# Editing a nanobody against a DUF1127 protein

The target was a DUF1127 domain-containing protein from Rhodobacterales.

Target sequence: MAYANATQTAEFGFTARFTAFKNSVAQRMARYRVYRETLVELESLTDRDLNDLGLSRAGIKAVALEAAYGN

Starting nanobody, numbered sequentially like the target: QVQLQESGGGLVQAGGSLRLSCAASGRTDNVVAMGWFRQAPGKEREFVATVTTNGGITVYADFVKGRFTLSRDNAKNMVYLQMNSLKPEDTAVYYCGALTAGLIGGRIRLSAYWGQGTQVTVSS

Computed backbone of the complex, before any changes:
């Protein structure tokens, strides 16, 4: 006799909600990592290098935020 | 992969105004910022203003001091530079620039694209 799928459905529902929570945390950490890595790389460039990218030193934080969180 | 077309340059008397336009076309979905740079004869290219695509954060060079205003029409991928109170030292070729960001192997890659430039000449 097969046991009711309702028990498995409840466990899948809990697992799916837990997986969605973990993915949300992972996504937020990935965006923060993009922000930090972009910012560090831009901070390491000379003003000439920034100019060649169409940036100023005053604008690097705004660009790093846009790269990580723009959408 | 991004093409930029500037317009609006010309000859104007000191104290006058001009409005520069830049249209971006091609693969514009990853453009993170657009802006303006200028180059006078015998000088290096210098920053004028930039604006981020979604955040809308605008940064101006110190010499602008409220004389220029950068705006963006996101729906048309256009940026505009309203230039008021023009001075002879503003005479230069003005270049529109666009910065793209992409992910390659989980790392961000930035690429710059430039227009052909538009001449602004301010007579005294």
């Amino acid at each position: 006799m097969a046991y009711a799928n309702a028990t498995q459905t409840a466990e899948f529902g809990f697992t799916a909600r837990f997986t969605a929570f973990k993915n949300s945390v992972a996504q937020r950490m990935a965006r923060y990592r993009v922000y930090r890595e972009t910012l560090v790389e831009l901070e390491s460039l000379t003003d000439r290098d920034l100019n060649d990218l169409g940036l100023s030193r005053a604008g690097i934080k705004a660009v790093a935020l846009e790269a990580a969180y723009g959408n | 992969q991004v093409q930029l077309q500037e317009s609006g340059g010309g000859l104007v008397q000191a104290g006058g105004s001009l409005r520069l336009s830049c249209a971006a076309s091609g693969r514009t979905d990853n453009v993170v910022a657009m802006g303006w740079f200028r180059q006078a004869p015998g000088k290096e290219r210098e920053f004028v203003a930039t604006v981020t695509t979604n955040g809308g954060i605008t940064v101006y060079a110190d010499f602008v001091k409220g004389r220029f205003t950068l705006s963006r029409d996101n729906a048309k991928n256009m940026v505009y530079l309203q230039m008021n109170s023009l001075k002879p030292e503003d005479t230069a070729v003005y270049y529109c620039g666009a910065l793209t960001a992409g992910l390659i192997g989980g790392r961000i890659r930035l690429s710059a694209y430039w227009g052909q430039g538009t001449q602004v000449t301010v007579s005294s």

All structures and binding effects described here are computed estimates that only experiments could confirm.

Step 1. N54R+I57T: predicted binding held steady versus the reference, which at this point was the starting nanobody. In the binder's CDR2, R54 kept the backbone hydrogen bond to target E66 and the contact with G70, but lost the side-chain hydrogen bond and packing that N54 had made with E66. Despite its positive charge, it formed no salt bridge. Binder T57 touched target A62 as isoleucine had. Neither edit was kept.

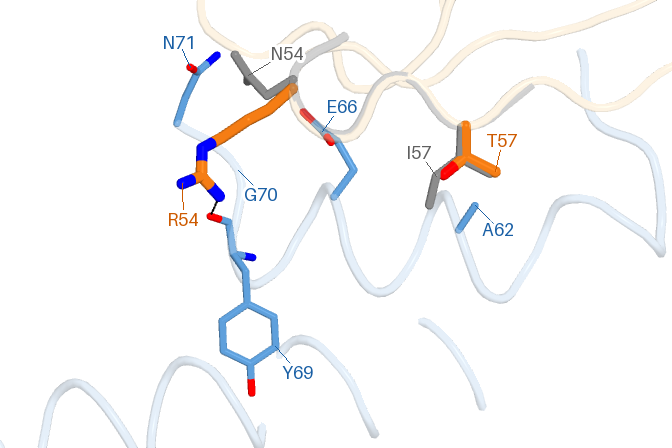
N54R+I57T near target A62, E66 and G70, with old side chains in gray, new ones in orange and target residues in blue. Dashes in these pictures mark polar contacts in a single prediction; the text follows the consensus of the predictions, so the two can differ.

Step 2. A33S versus the reference: the predicted advantage went to the variant, which became the new reference. This CDR1 position only grazed target V63, with or without the added hydroxyl, and elsewhere binder R107 lost its salt bridge to target E41. The contacts did not explain the gain.

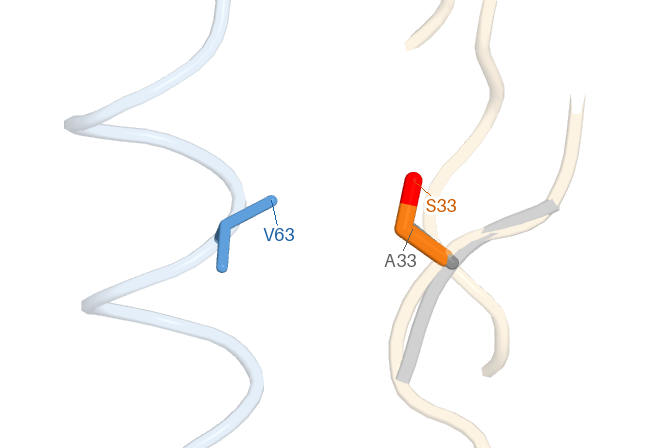
A33S beside target V63.

Step 3. T52K+L103F was evaluated for binding, and the prediction was strongly unfavorable. Binder T52 in CDR2 had nestled against target A62, V63 and E66, while L103 in CDR3 had just brushed target V34. The variant could not be placed on the target with confidence, so its contacts were unknown. A long, charged lysine may have fitted poorly where threonine lay against the helix, but the phenylalanine could also have contributed. Both edits were dropped.

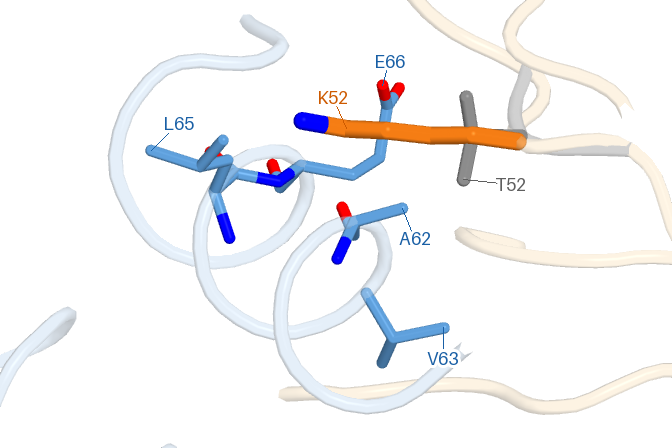
T52K laid onto the earlier design's pose, with target A62, V63, L65 and E66.

Step 4. G102R: predicted binding stayed level with the reference. Neither glycine nor arginine made a lasting target contact from this CDR3 position, so the new charge had no evident partner. Elsewhere, binder L110 gained packing on target L53, while binder R45 and W114 lost hydrogen bonds to the backbone of target N51 and D52, respectively. The reference stood.

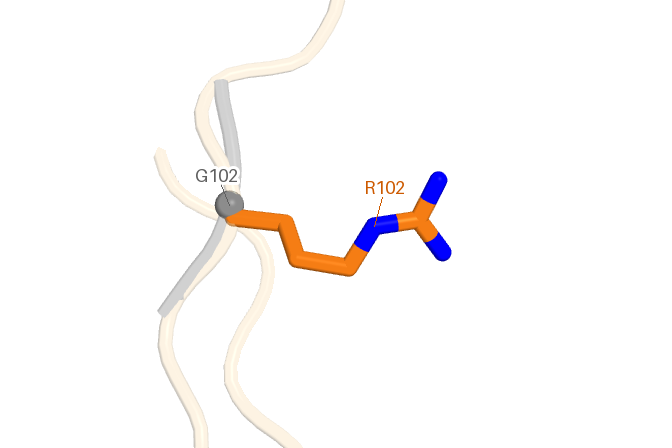
G102R, with no target residue close enough to be drawn.

Step 5. V32I+G55Y versus the reference: the variant had the predicted advantage, and both edits were carried forward. In CDR1, binder I32 reached target A67 as well as E66, which valine had already touched. In CDR2, G55 had offered only a backbone hydrogen bond to target E66. Tyrosine kept that bond and laid its ring against E66 and Y69. Both edits covered more of the target helix, though this step alone could not divide the credit.

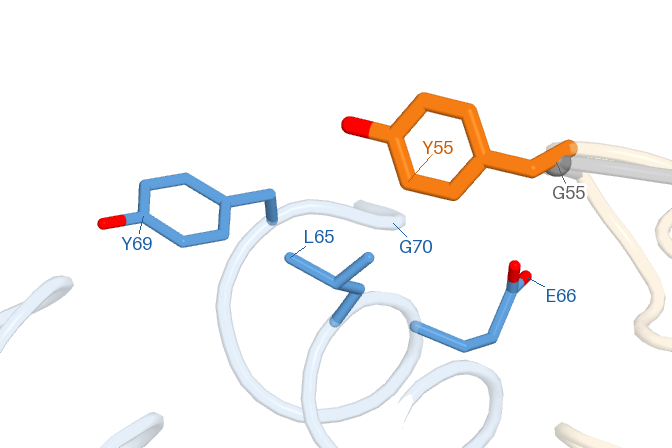
G55Y beside target L65, E66, Y69 and G70.

Step 6. I32V was evaluated next, and its predicted effect on binding was neutral. The restored valine still touched target E66 but no longer reached A67, and binder W114 lost its packing on target D52. This reversal separated the previous pair of edits, suggesting that Y55 had supplied most of that gain. The reference kept I32.

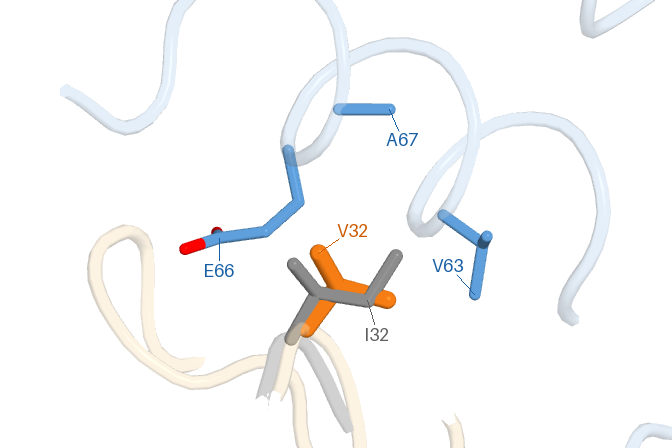
I32V beside target V63, E66 and A67.

Step 7. I32A+N54R: modelled binding held about even with the reference. Binder A32 retained contact with target E66 and gave up A67, which binder A101 touched instead. R54 kept its backbone bond to E66 and its packing on G70, but lacked the asparagine's side-chain hydrogen bonds to target E66 and the G70 backbone. Binder W114 again lost its packing on target D52. Both edited positions appeared tolerant of size changes, and neither edit was adopted.

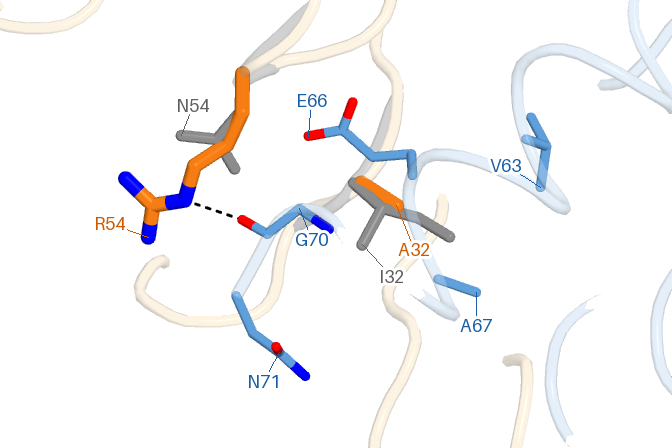
I32A+N54R near target V63, E66, A67, G70 and N71.

Step 8. N54H versus the reference: the prediction was a tie. Like arginine, histidine preserved the backbone bond to target E66 and the packing on G70 while giving up the asparagine's side-chain bonds. Farther away, binder I108 gained contact with target T38. The backbone at binder position 54 seemed to matter more than those side-chain bonds. N54 stayed.

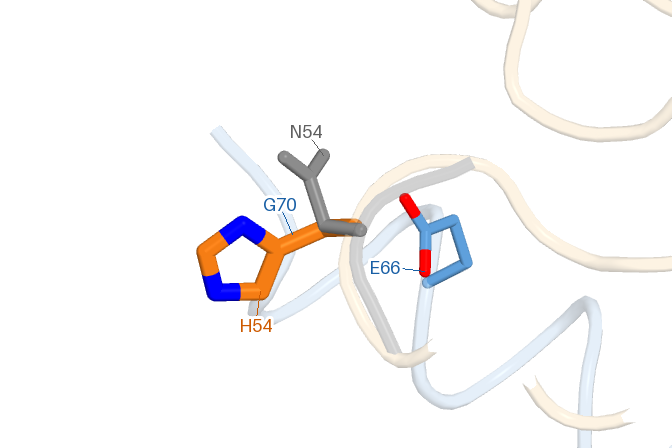
N54H beside target E66 and G70.

Step 9. T53K+L110N was assessed for binding, and the computed result was unfavorable. In CDR2, binder position 53 skimmed target E66 as either threonine or lysine, forming no salt bridge. In CDR3, L110 had rested on target L42, whereas the polar N110 found no stable contact. Binder I108 picked up contacts with target L42 and L53. Losing a leucine from this hydrophobic patch was a plausible cause, although the lysine's share was not isolated. The pair was discarded.

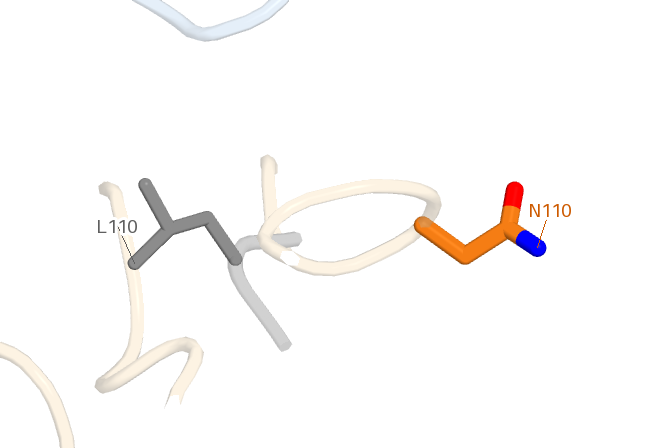
L110N, with the old binder laid onto the new pose and no target residue close enough to be drawn.

Step 10. L99F: predicted binding was about unchanged from the reference. In CDR3, phenylalanine sat against the same nonpolar target residues as leucine: L53, L55 and V63. Binder I32 gained contact with target V63, while binder L110 lost target L42. The patch apparently accepted a larger hydrophobic side chain without rewarding it, and L99 remained.

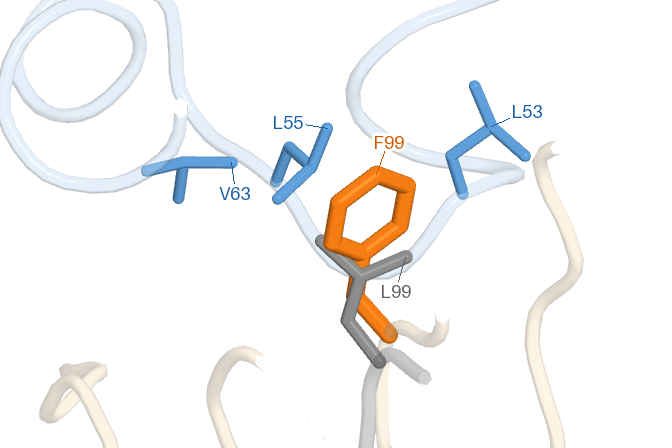
L99F among target L53, L55 and V63.

Step 11. Y55F versus the reference: neither had a predicted advantage. Binder F55 retained the backbone bond to target E66 and the packing on E66 and Y69, and also touched L65 and G70. Binder I108 gained contact with target T38. The tyrosine hydroxyl thus appeared dispensable, consistent with a site that mainly needed nonpolar surface. The reference kept Y55.

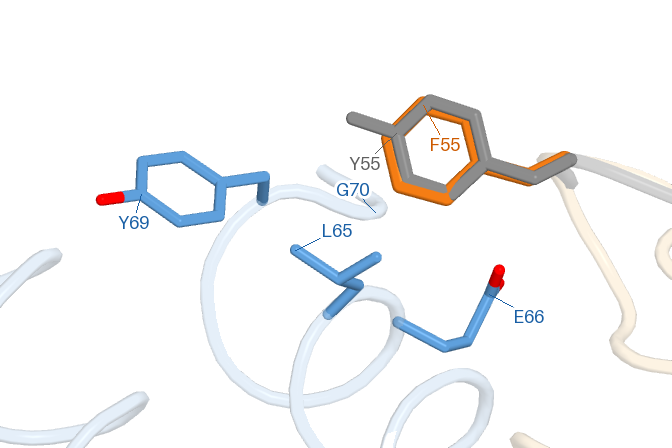
Y55F beside target L65, E66, Y69 and G70.

Step 12. N54Q+Y55P was evaluated for binding, and the predicted effect was highly unfavorable. Binder Q54 kept only its backbone bond to target E66, losing the side-chain bonds and the contact with G70. P55 scarcely reached E66 and left target Y69 uncovered. The binder shifted, with T52 losing target E66 and L110 losing target L42. Proline lacks a backbone NH to donate and restricts loop shape. Since position 54 had tolerated other replacements, proline was the likelier cause, though it was not tried alone. Neither edit was retained.

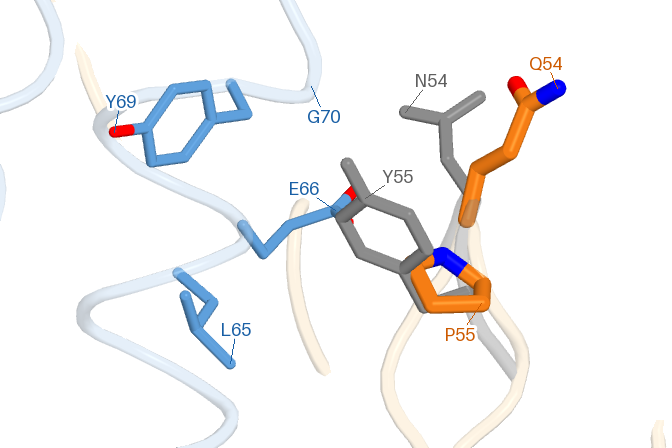
N54Q+Y55P near target L65, E66, Y69 and G70.

Step 13. I57F+L99H: predicted binding deteriorated sharply versus the reference. Binder F57 still touched target A62. H99 hydrogen-bonded to the backbone of target L53 and G54 and packed on G54 and L55, but abandoned leucine's packing on L53 and V63. In the binder's framework, R45 lost a hydrogen bond to target N51 and its salt bridge to D52, and W114 lost its bond to the D52 backbone. Binder E44 did gain a salt bridge to target R48. The new polar contacts may have been poor compensation for the lost packing and framework bonds, but the bulky F57 could have shared the blame. Both edits were dropped.

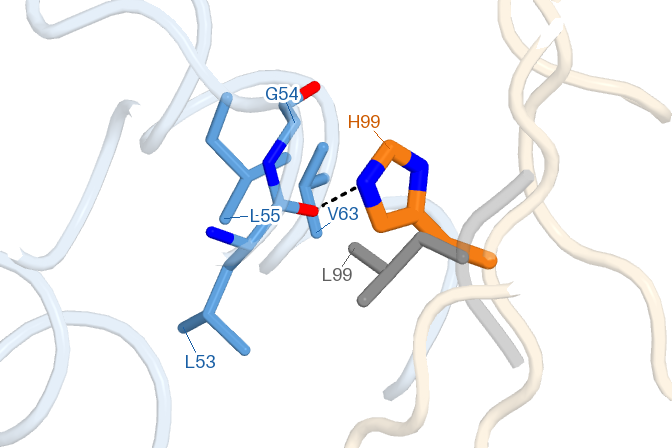
L99H among target L53, G54, L55 and V63.

Step 14. S33A versus the reference: the predicted advantage lay with the reference. Either residue only grazed target V63, but with alanine, binder W114 lost its hydrogen bond and packing with target D52. Serine had now been preferred in both directions of the swap. Its effect may have been indirect, perhaps through loop shape, as its own contacts offered no explanation. S33 stayed.

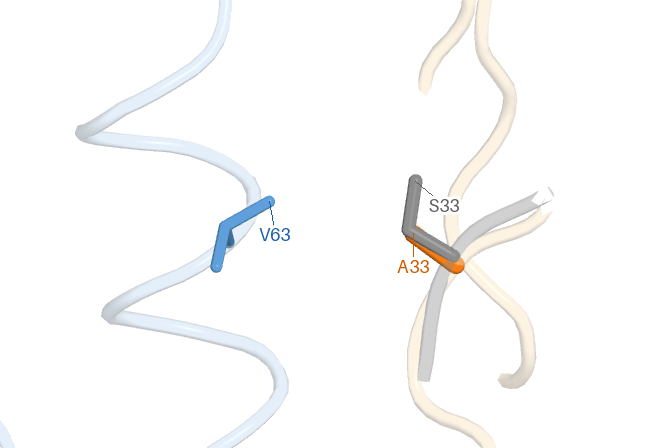
S33A beside target V63.

Step 15. Y55L+A101I was assessed for binding, and the prediction was favorable, making this variant the reference. Binder L55 kept the backbone bond to target E66 and extended tyrosine's packing on E66 and Y69 to include L65 and G70. In CDR3, where A101 had made no consistent contact, I101 reached target A67, which binder I32 relinquished. Binder I57 also gained target L65, and binder V59 gained target G59. Broader nonpolar coverage of the helix may explain the gain. Neither edit was isolated, however, and F55 had touched the same residues without a predicted benefit.

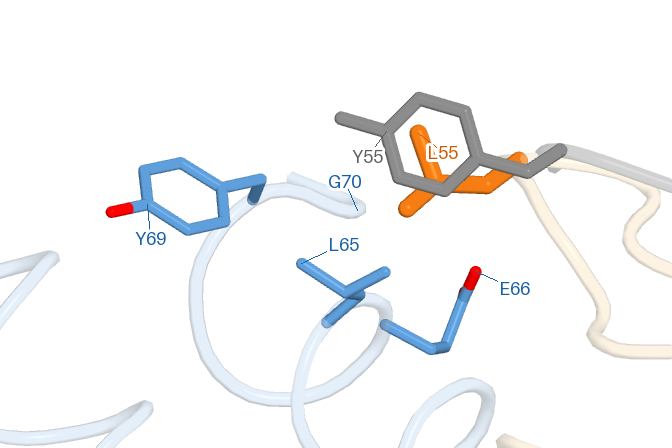
Y55L beside target L65, E66, Y69 and G70.

Step 16. T50S+I57Y: modelled binding weakened relative to the reference. In CDR2, binder T50 had lightly touched target G54, and the smaller serine made no lasting contact. Y57 lay against target A62 and L65 as isoleucine had, while binder R45 lost its hydrogen bond to the target N51 backbone. These modest changes did not clearly identify a cause, and the pair was rejected.

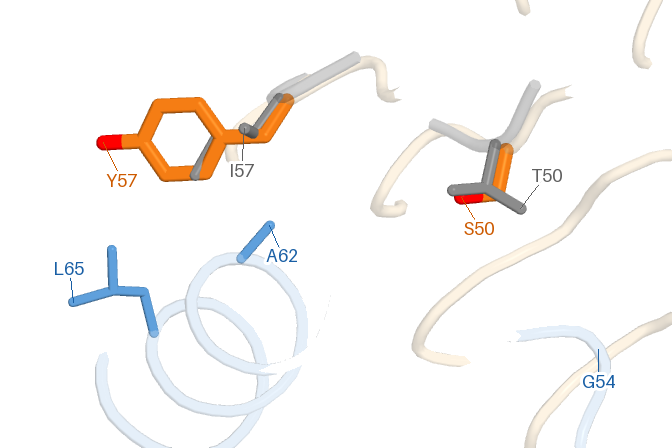
T50S+I57Y near target G54, A62 and L65.

Step 17. T52I+L55Y versus the reference: the reference held a large predicted advantage. Binder I52 kept target A62 but lost E66. Y55 packed only on target E66, losing the backbone bond and leucine's contacts with L65, Y69 and G70. The binder shifted, and its N54 gained packing on target E66 but lost its backbone bond there and its contacts with G70. Tyrosine had fitted at position 55 before, so the larger I52 may have displaced the loop, although the tyrosine was now also paired with I101. Neither edit was kept.

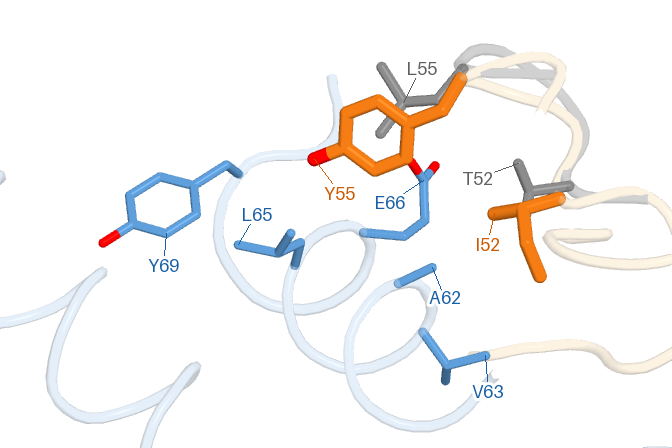
T52I+L55Y, with the old binder laid onto the new pose, near target A62, V63, L65, E66 and Y69.

The best design overall came from step 15 and differed from the start by V32I+A33S+G55L+A101I. It was predicted to bind far better than the starting nanobody, with a confidently modelled interface.

Final sequence: QVQLQESGGGLVQAGGSLRLSCAASGRTDNVISMGWFRQAPGKEREFVATVTTNLGITVYADFVKGRFTLSRDNAKNMVYLQMNSLKPEDTAVYYCGALTIGLIGGRIRLSAYWGQGTQVTVSS

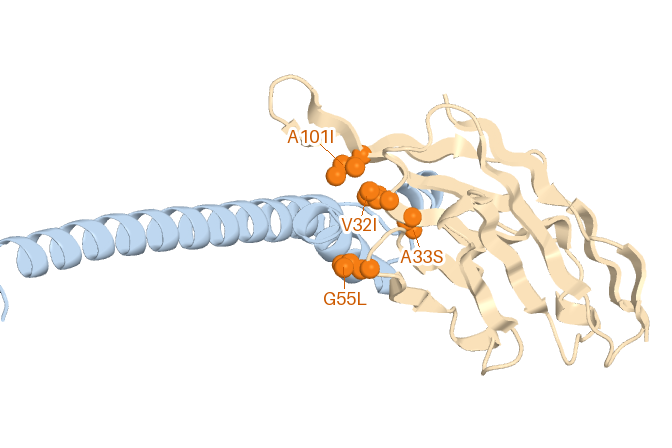
The final complex, with the target in pale blue, the binder in pale orange and side chains that differ from the start as orange spheres.

Against this target, the predictions favored nonpolar coverage of the helix running from target A58 to Y69, anchored by backbone hydrogen bonds from binder positions 54 and 55 to target E66. Binder position 55 suited leucine or an aromatic ring, with leucine plus I101 the best combination tried. Serine was preferred at binder position 33, for unclear reasons, while positions 32, 54 and 102 tolerated the alternatives without gain.

The favored designs also kept hydrophobic side chains at binder position 99, against target L53, L55 and V63, and at 110, near target L42. Framework residues F37, R45, F47 and W114, which were never edited, held the target stretch from N51 to S56, with R45 pairing with the charge of target D52.

The predictions argued against proline at binder position 55, larger residues in place of T52, aromatic rings at 57, and polar replacements at 99 or 110. Each of these warnings came from paired edits, so the individual blame remained uncertain. Added positive charge near target E66 never yielded a predicted gain.